Interviewer: An arginine on one of the target's helices stands out at this site, with a tyrosine right beside it. The target is a putative lipoprotein from Segatella baroniae, possibly just one domain of it, and the design is a 67-residue minibinder.

The target sequence: MLFKQNIFLLSLFLLATSCGHSHGDGREKVLDGFADAYFNYDFQTAAQFCSPESSKWLRYEASQMTQADVDRLASKGFGAAHSIVDVENLSDSLAQYTLDVNDYYATAALDSVGRVVDHMLFKVSLRRRNNNWEVVLDSPLRPYKPYQNK

The starting binder: MKYTVEITKNDDGSRTFTLFDEDGDVVDEEVLSAESAELATDSLLWAFAQRLAYKLDMDAEVEVVEV

This is the structural model for those sequences.
């Protein structure tokens, strides 16, 4: 047994226990994993971060894609990225994030012709179940439109 | 209901996606151009395949097989 491997495993445990933030119990890692997959149309991977009952809305989004959407996504050449711009801690077990998604491909179903958009905001809810955070979808994710600043 | 999507790479580089129902009957078929198939990520190819079943039955169980 390698001494280096044992130290690595111990370091992983220490990193997992060193977080002092209650809302940081791996919550943002789950959110980031979901967003990296979902906004790049990797619904199979995105489902791994969701509650089981949320999976139908991922399948719904897949069902709405057209051939033209797939052709445009294939030729896009770069992934969408995201950043967290707001968080609401609704309870100890429920949080809602606002994400700014950059270079997002909006499908024809969402944006009548299908196109890449520089910025699009989405609200994503996470729930803690059995001490683990998961994304919860009760409807398809749709753009969040805050009031307009003038 | 369980569906199977077979992905066949054609001689010209295009990909044919064939949707089979539980009885093994072909229900749908779509072709992705060679250009799109070349550029698409594996996750996009999988999403393209699965959507064939989800368009018919959003609660479908879908198996994807590359041949």
């Amino acid at each position: 047994m390698l001494f280096k491997q044992n130290i690595f495993l111990l370091s992983l445990f220490l990193l997992a226990t060193s977080c002092g933030h209650s809302h940081g119990d791996g919550r943002e890692k789950v959110l980031d994993g979901f967003a990296d997959a979902y906004f790049n149309y990797d619904f199979q991977t995105a489902a791994q971060f969701c509650s089981p009952e949320s999976s139908k809305w991922l399948r719904y989004e897949a069902s709405q894609m057209t051939q033209a959407d797939v052709d445009r996504l294939a030729s896009k050449g770069f992934g969408a990225a995201h950043s967290i711009v707001d968080v609401e801690n609704l309870s100890d077990s429920l949080a809602q994030y606002t994400l700014d998604v950059n270079d997002y491909y909006a499908t024809a179903a969402l944006d009548s012709v299908g196109r890449v958009v520089d910025h699009m905001l989405f609200k994503v809810s996470l729930r803690r179940r059995n001490n683990n955070w998961e994304v919860v979808l009760d409807s398809p994710l749709r753009p969040y439109k805050p009031y307009q600043n003038k | 209901m369980k569906y199977t999507v077979e992905i066949t790479k054609n001689d010209d580089g295009s990909r044919t996606f064939t949707l089979f129902d539980e009885d093994g009957d072909v229900v749908d078929e779509e072709v992705l151009s060679a250009e799109s198939a070349e550029l698409a990520t594996d996750s996009l190819l999988w999403a393209f395949a699965q959507r064939l079943a989800y368009k018919l039955d959003m609660d479908a169980e879908v198996e994807v097989v590359e041949v």

How do they meet?

Designer: Every structure here is predicted, and every verdict on binding is computed from those predicted interfaces rather than measured. That arginine, target Arg59, forms a salt bridge with binder Asp59. The binder's second helix lies along the site, with Leu44 and Phe48 against target Val70, while its first helix reaches target Asp71, Ala74 and Ser75.

Interviewer: We begin with Ser36Thr in the binder. What happens?

Designer: It is expected to help, and becomes the parent sequence. In the first helix, serine hydrogen-bonds to target Asp71. Threonine keeps that bond and adds packing against Asp71 and Val70, probably through its extra methyl group. Binder Leu32 also gains contact with target Gln67.

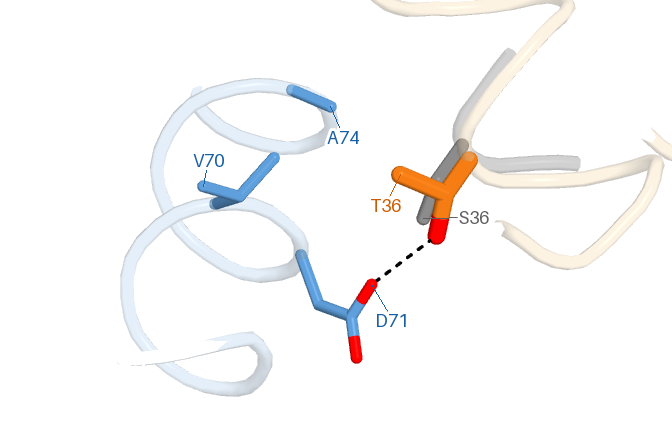
Ser36Thr beside target Val70, Asp71 and Ala74, with the old side chain gray, the new one orange and target residues blue. Only one of the repeated predictions is pictured each time, with dashes for its possible hydrogen bonds; the description keeps to bonds found in a majority of the models.

Interviewer: What about Thr36Tyr?

Designer: By the model, that is far less likely to bind, so threonine stays. The variant has no reliable predicted placement, leaving no new contacts to read. Tyrosine's hydroxyl sits beyond a large ring, which may not fit where threonine meets target Asp71.

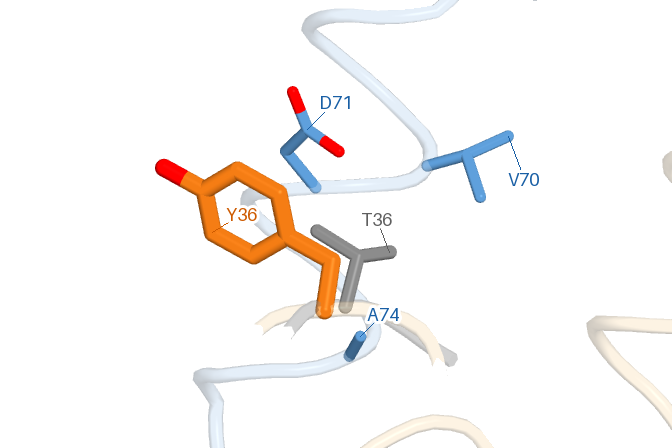
Thr36Tyr laid onto the earlier design's pose, near target Val70, Asp71 and Ala74.

Interviewer: And Lys55Phe, in the binder's second helix?

Designer: This replacement is expected to hurt and is dropped. Lysine rests against target Ser63, whereas phenylalanine only grazes it. A rigid ring seems a poorer match for that small polar residue than a flexible chain.

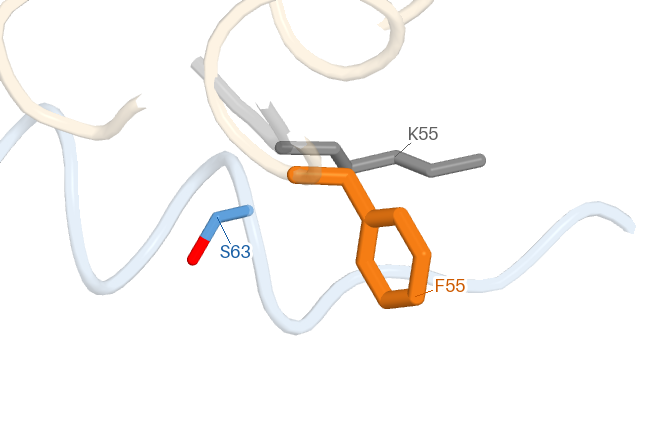
Lys55Phe next to target Ser63.

Interviewer: How does its neighbour fare with Tyr54Trp?

Designer: The design is more likely to bind, by the model, and Trp54 joins the parent sequence. Tyrosine lies against target Arg59; tryptophan does too, and also reaches Ala62. Aromatic faces suit arginine, and the broader ring plausibly covers more of this helix, although binder Leu32 loses a contact with target Val70.

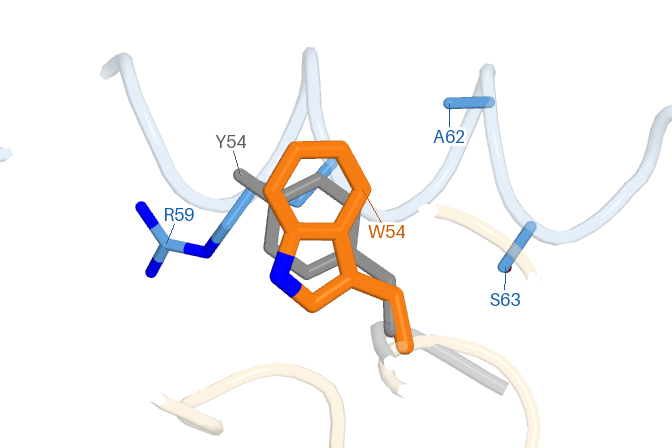
Tyr54Trp with target Arg59, Ala62 and Ser63.

Interviewer: What does Trp46His do?

Designer: The prediction hardly moves, so Trp46 stays. Tryptophan only brushes target Gln44, while histidine packs against it and forms a hydrogen bond, and binder Leu32 regains target Val70. A new hydrogen bond need not be a net gain, perhaps because both partners could otherwise bond to water.

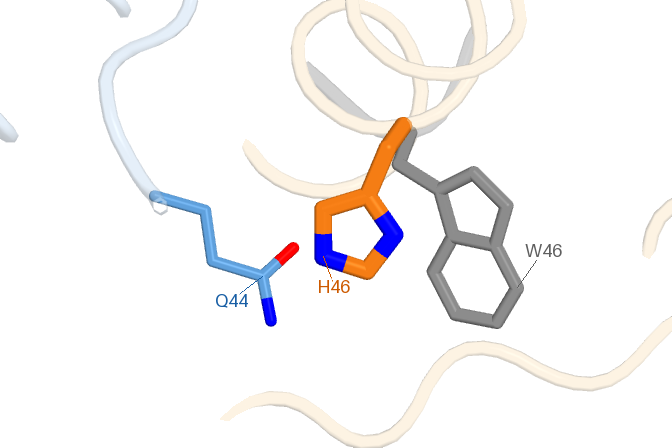
Trp46His beside target Gln44.

Interviewer: Take Ser43Asp, earlier in that helix.

Designer: It is expected to hurt, and serine remains. Both side chains touch Asp42 in a target loop, but aspartate brings one negative charge close to another. Repulsion may contribute.

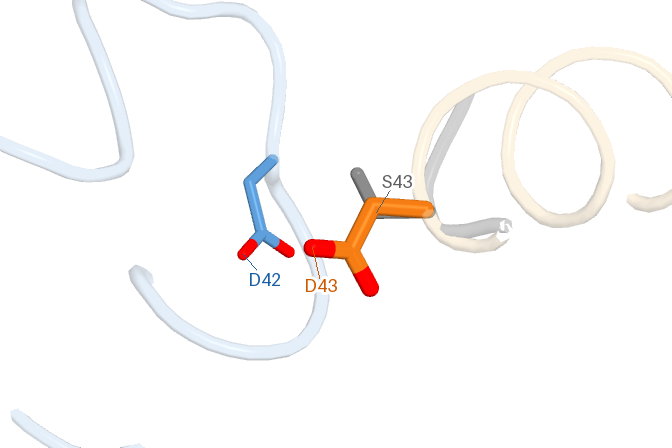
Ser43Asp facing target Asp42.

Interviewer: And the opposite charge, Ser43Arg?

Designer: Also less likely to bind, by the model, and also discarded. Arginine keeps the contact with target Asp42 and adds a salt bridge. Elsewhere, binder Leu32 gains target Val70, but binder Arg51 loses target Met65. Since both charges do worse than serine, size may matter here too.

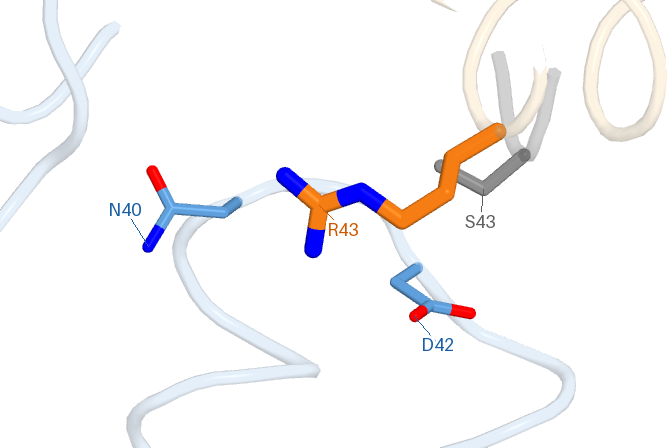
Ser43Arg near target Asn40 and Asp42.

Interviewer: What comes of Trp54Asp?

Designer: That step is expected to hurt badly, so tryptophan is retained. Aspartate still touches target Arg59 and forms a salt bridge with it, but no longer reaches Ala62. Binder Asp59 loses its own bridge to that arginine, so one ion pair simply replaces another. Binder Ala60 gains a backbone hydrogen bond to the arginine and Leu32 meets target Val70, but apparently neither makes up for the ring.

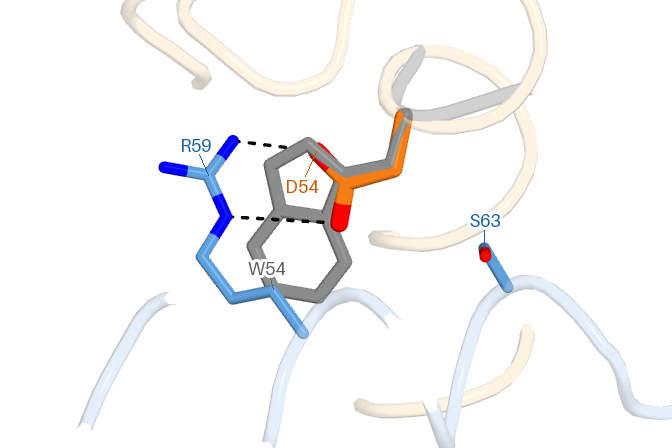
Trp54Asp with target Arg59 and Ser63, the old binder laid onto the new pose.

Interviewer: Suppose we go back with Thr36Ser.

Designer: The model makes that far less likely to bind, and Thr36 holds. Serine preserves the hydrogen bond to target Asp71 but loses the packing against it, again suggesting that the methyl matters. The drop is larger than the original gain, now with Trp54 present, and the contacts don't explain why.

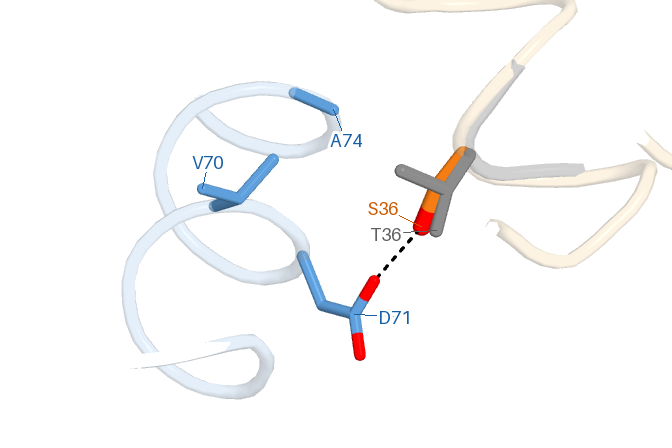
Thr36Ser beside target Val70, Asp71 and Ala74.

Interviewer: What about Leu32Asn, on the binder's third strand?

Designer: Expected to hurt, so it isn't kept. Leucine packs against target Gln67, and asparagine hydrogen-bonds to it instead. Meanwhile binder Val31 loses its backbone hydrogen bond to Gln67, though binder Arg51 gains target Ala62. Nonpolar packing may hold this strand in place better than an amide does.

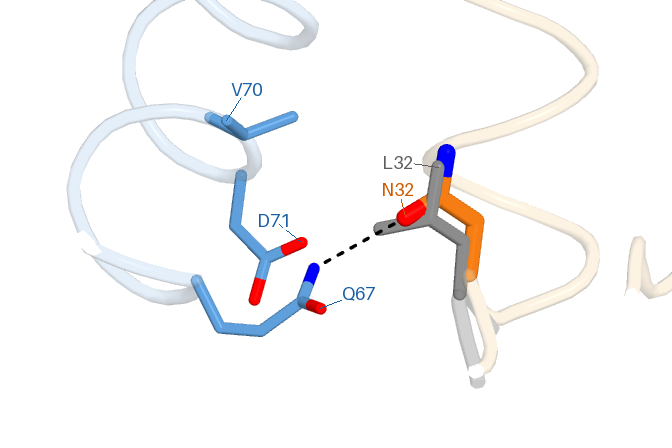
Leu32Asn among target Gln67, Val70 and Asp71.

Interviewer: And Met58Leu, in the loop after the second helix?

Designer: This one is expected to help and enters the parent sequence. Methionine makes a backbone hydrogen bond to target Arg59 and rests on Tyr60. Leucine keeps both and packs against Arg59 as well, while binder Arg51 picks up target Ala62. The compact, branched side chain probably sits more snugly here.

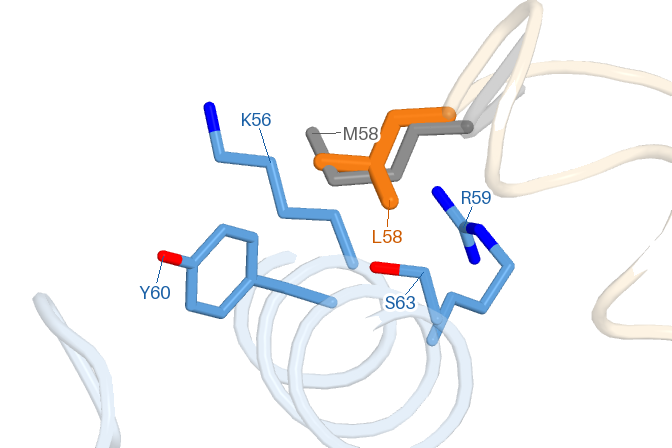
Met58Leu with target Lys56, Arg59, Tyr60 and Ser63.

Interviewer: How does Lys55Pro turn out?

Designer: Far less likely to bind, by the model, so lysine stays. Proline still touches target Ser63, and the contacts offer no explanation. It lacks a backbone amide hydrogen, however, and could distort the helix that presents Arg51 and Trp54.

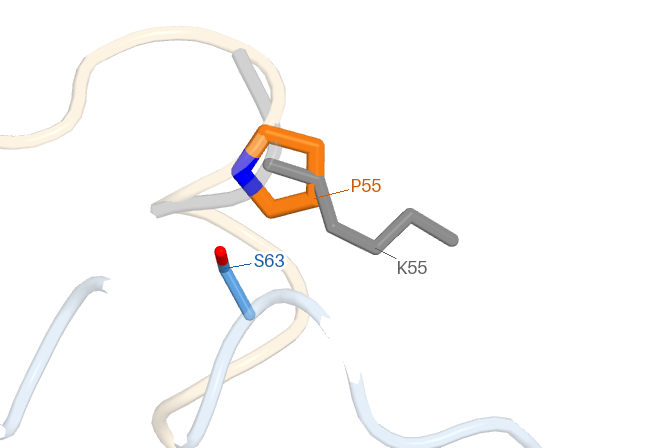
Lys55Pro next to target Ser63.

Interviewer: What is the verdict on Leu58Tyr?

Designer: It is expected to hurt, and Leu58 remains. Tyrosine keeps leucine's contacts with target Arg59 and Tyr60, including the backbone bond, and extends to Lys56. But binder Arg51 loses target Ala62, so the bulkier ring may nudge the helix away.

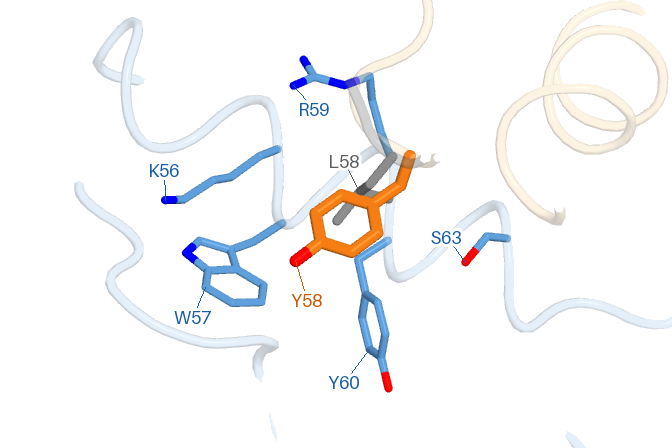
Leu58Tyr with target Lys56, Trp57, Arg59, Tyr60 and Ser63.

Interviewer: And Ser43Thr?

Designer: The model rates it less likely to bind, so the parent sequence is unchanged. Threonine touches target Asp42 just as serine does, so the contacts give no reason. Along with aspartate and arginine, it suggests that this spot tolerates little beyond serine's size.

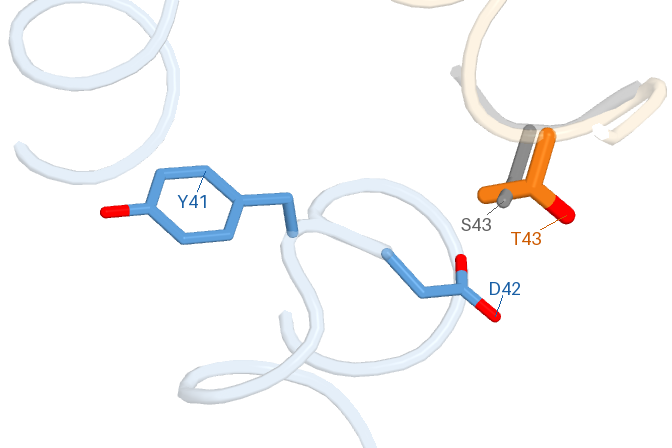
Ser43Thr beside target Tyr41 and Asp42.

Interviewer: What does Val31Ile change?

Designer: It is expected to make no real difference, and valine stays. Either residue hydrogen-bonds to target Gln67 through the backbone, which presumably makes an extra side-chain carbon unimportant.

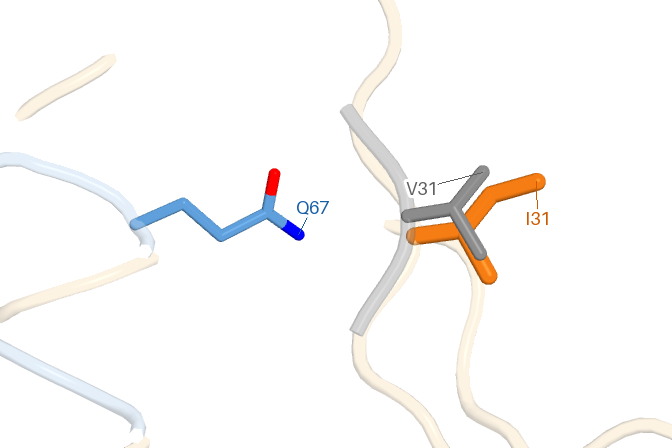
Val31Ile near target Gln67.

Interviewer: And Thr36Ile?

Designer: That is expected to hurt and is set aside. Isoleucine is branched like threonine and still packs against target Asp71, but has no hydroxyl to bond with it. Binder Leu32 also loses target Gln67, and binder Leu39 loses target Ser75. Taken with serine and tyrosine, this suggests a need for both hydroxyl and methyl in a small side chain.

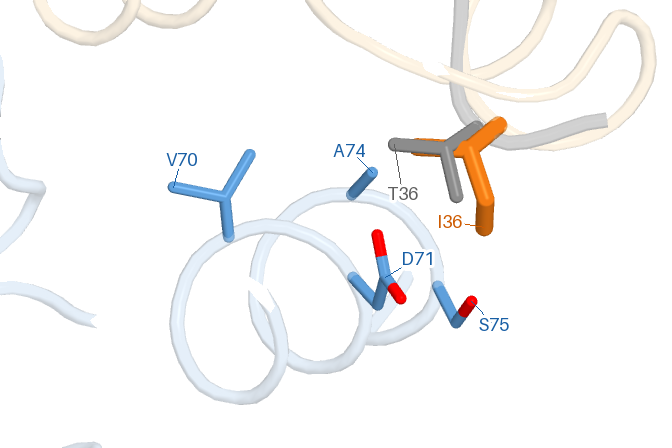
Thr36Ile with target Val70, Asp71, Ala74 and Ser75.

Interviewer: Which design comes out best overall?

Designer: The one carrying Ser36Thr+Tyr54Trp+Met58Leu. By the model, it is far more likely to bind than the starting design, and its interface is predicted with confidence.

The final sequence: MKYTVEITKNDDGSRTFTLFDEDGDVVDEEVLSAETAELATDSLLWAFAQRLAWKLDLDAEVEVVEV

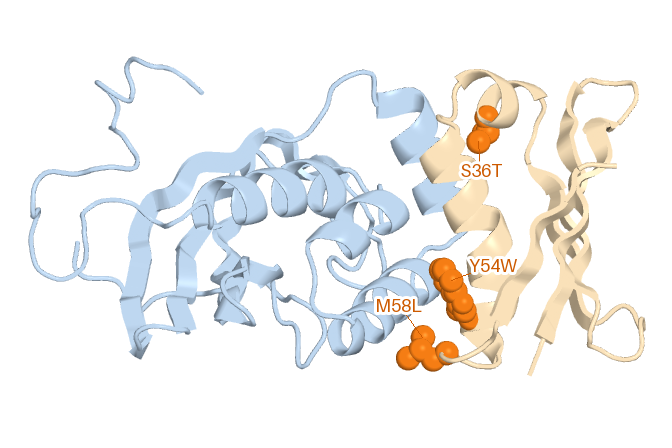
The whole final complex, with the target pale blue, the binder pale orange and the side chains that differ from the start as orange spheres.

Interviewer: So what does this target want from a binder?

Designer: The predictions favor close packing around a few polar contacts. Target Arg59 is best served by a broad aromatic at binder position 54 and a compact leucine at 58, with binder Asp59 supplying the salt bridge. Target Asp71 favors threonine at 36, and Gln67 favors leucine at 32 beside the backbone bond from 31. Serine remains the preference at 43, and lysine at 55.

Binder Leu39, Leu44 and Phe48 cover the target stretch from Gln67 to Ser75, and binder Arg51 meets target Ala62 and Met65, though no step tests those binder positions. The predictions argue against tyrosine at 36 or 58, anything larger than serine at 43, phenylalanine or proline at 55, and trading good packing for a new salt bridge or hydrogen bond.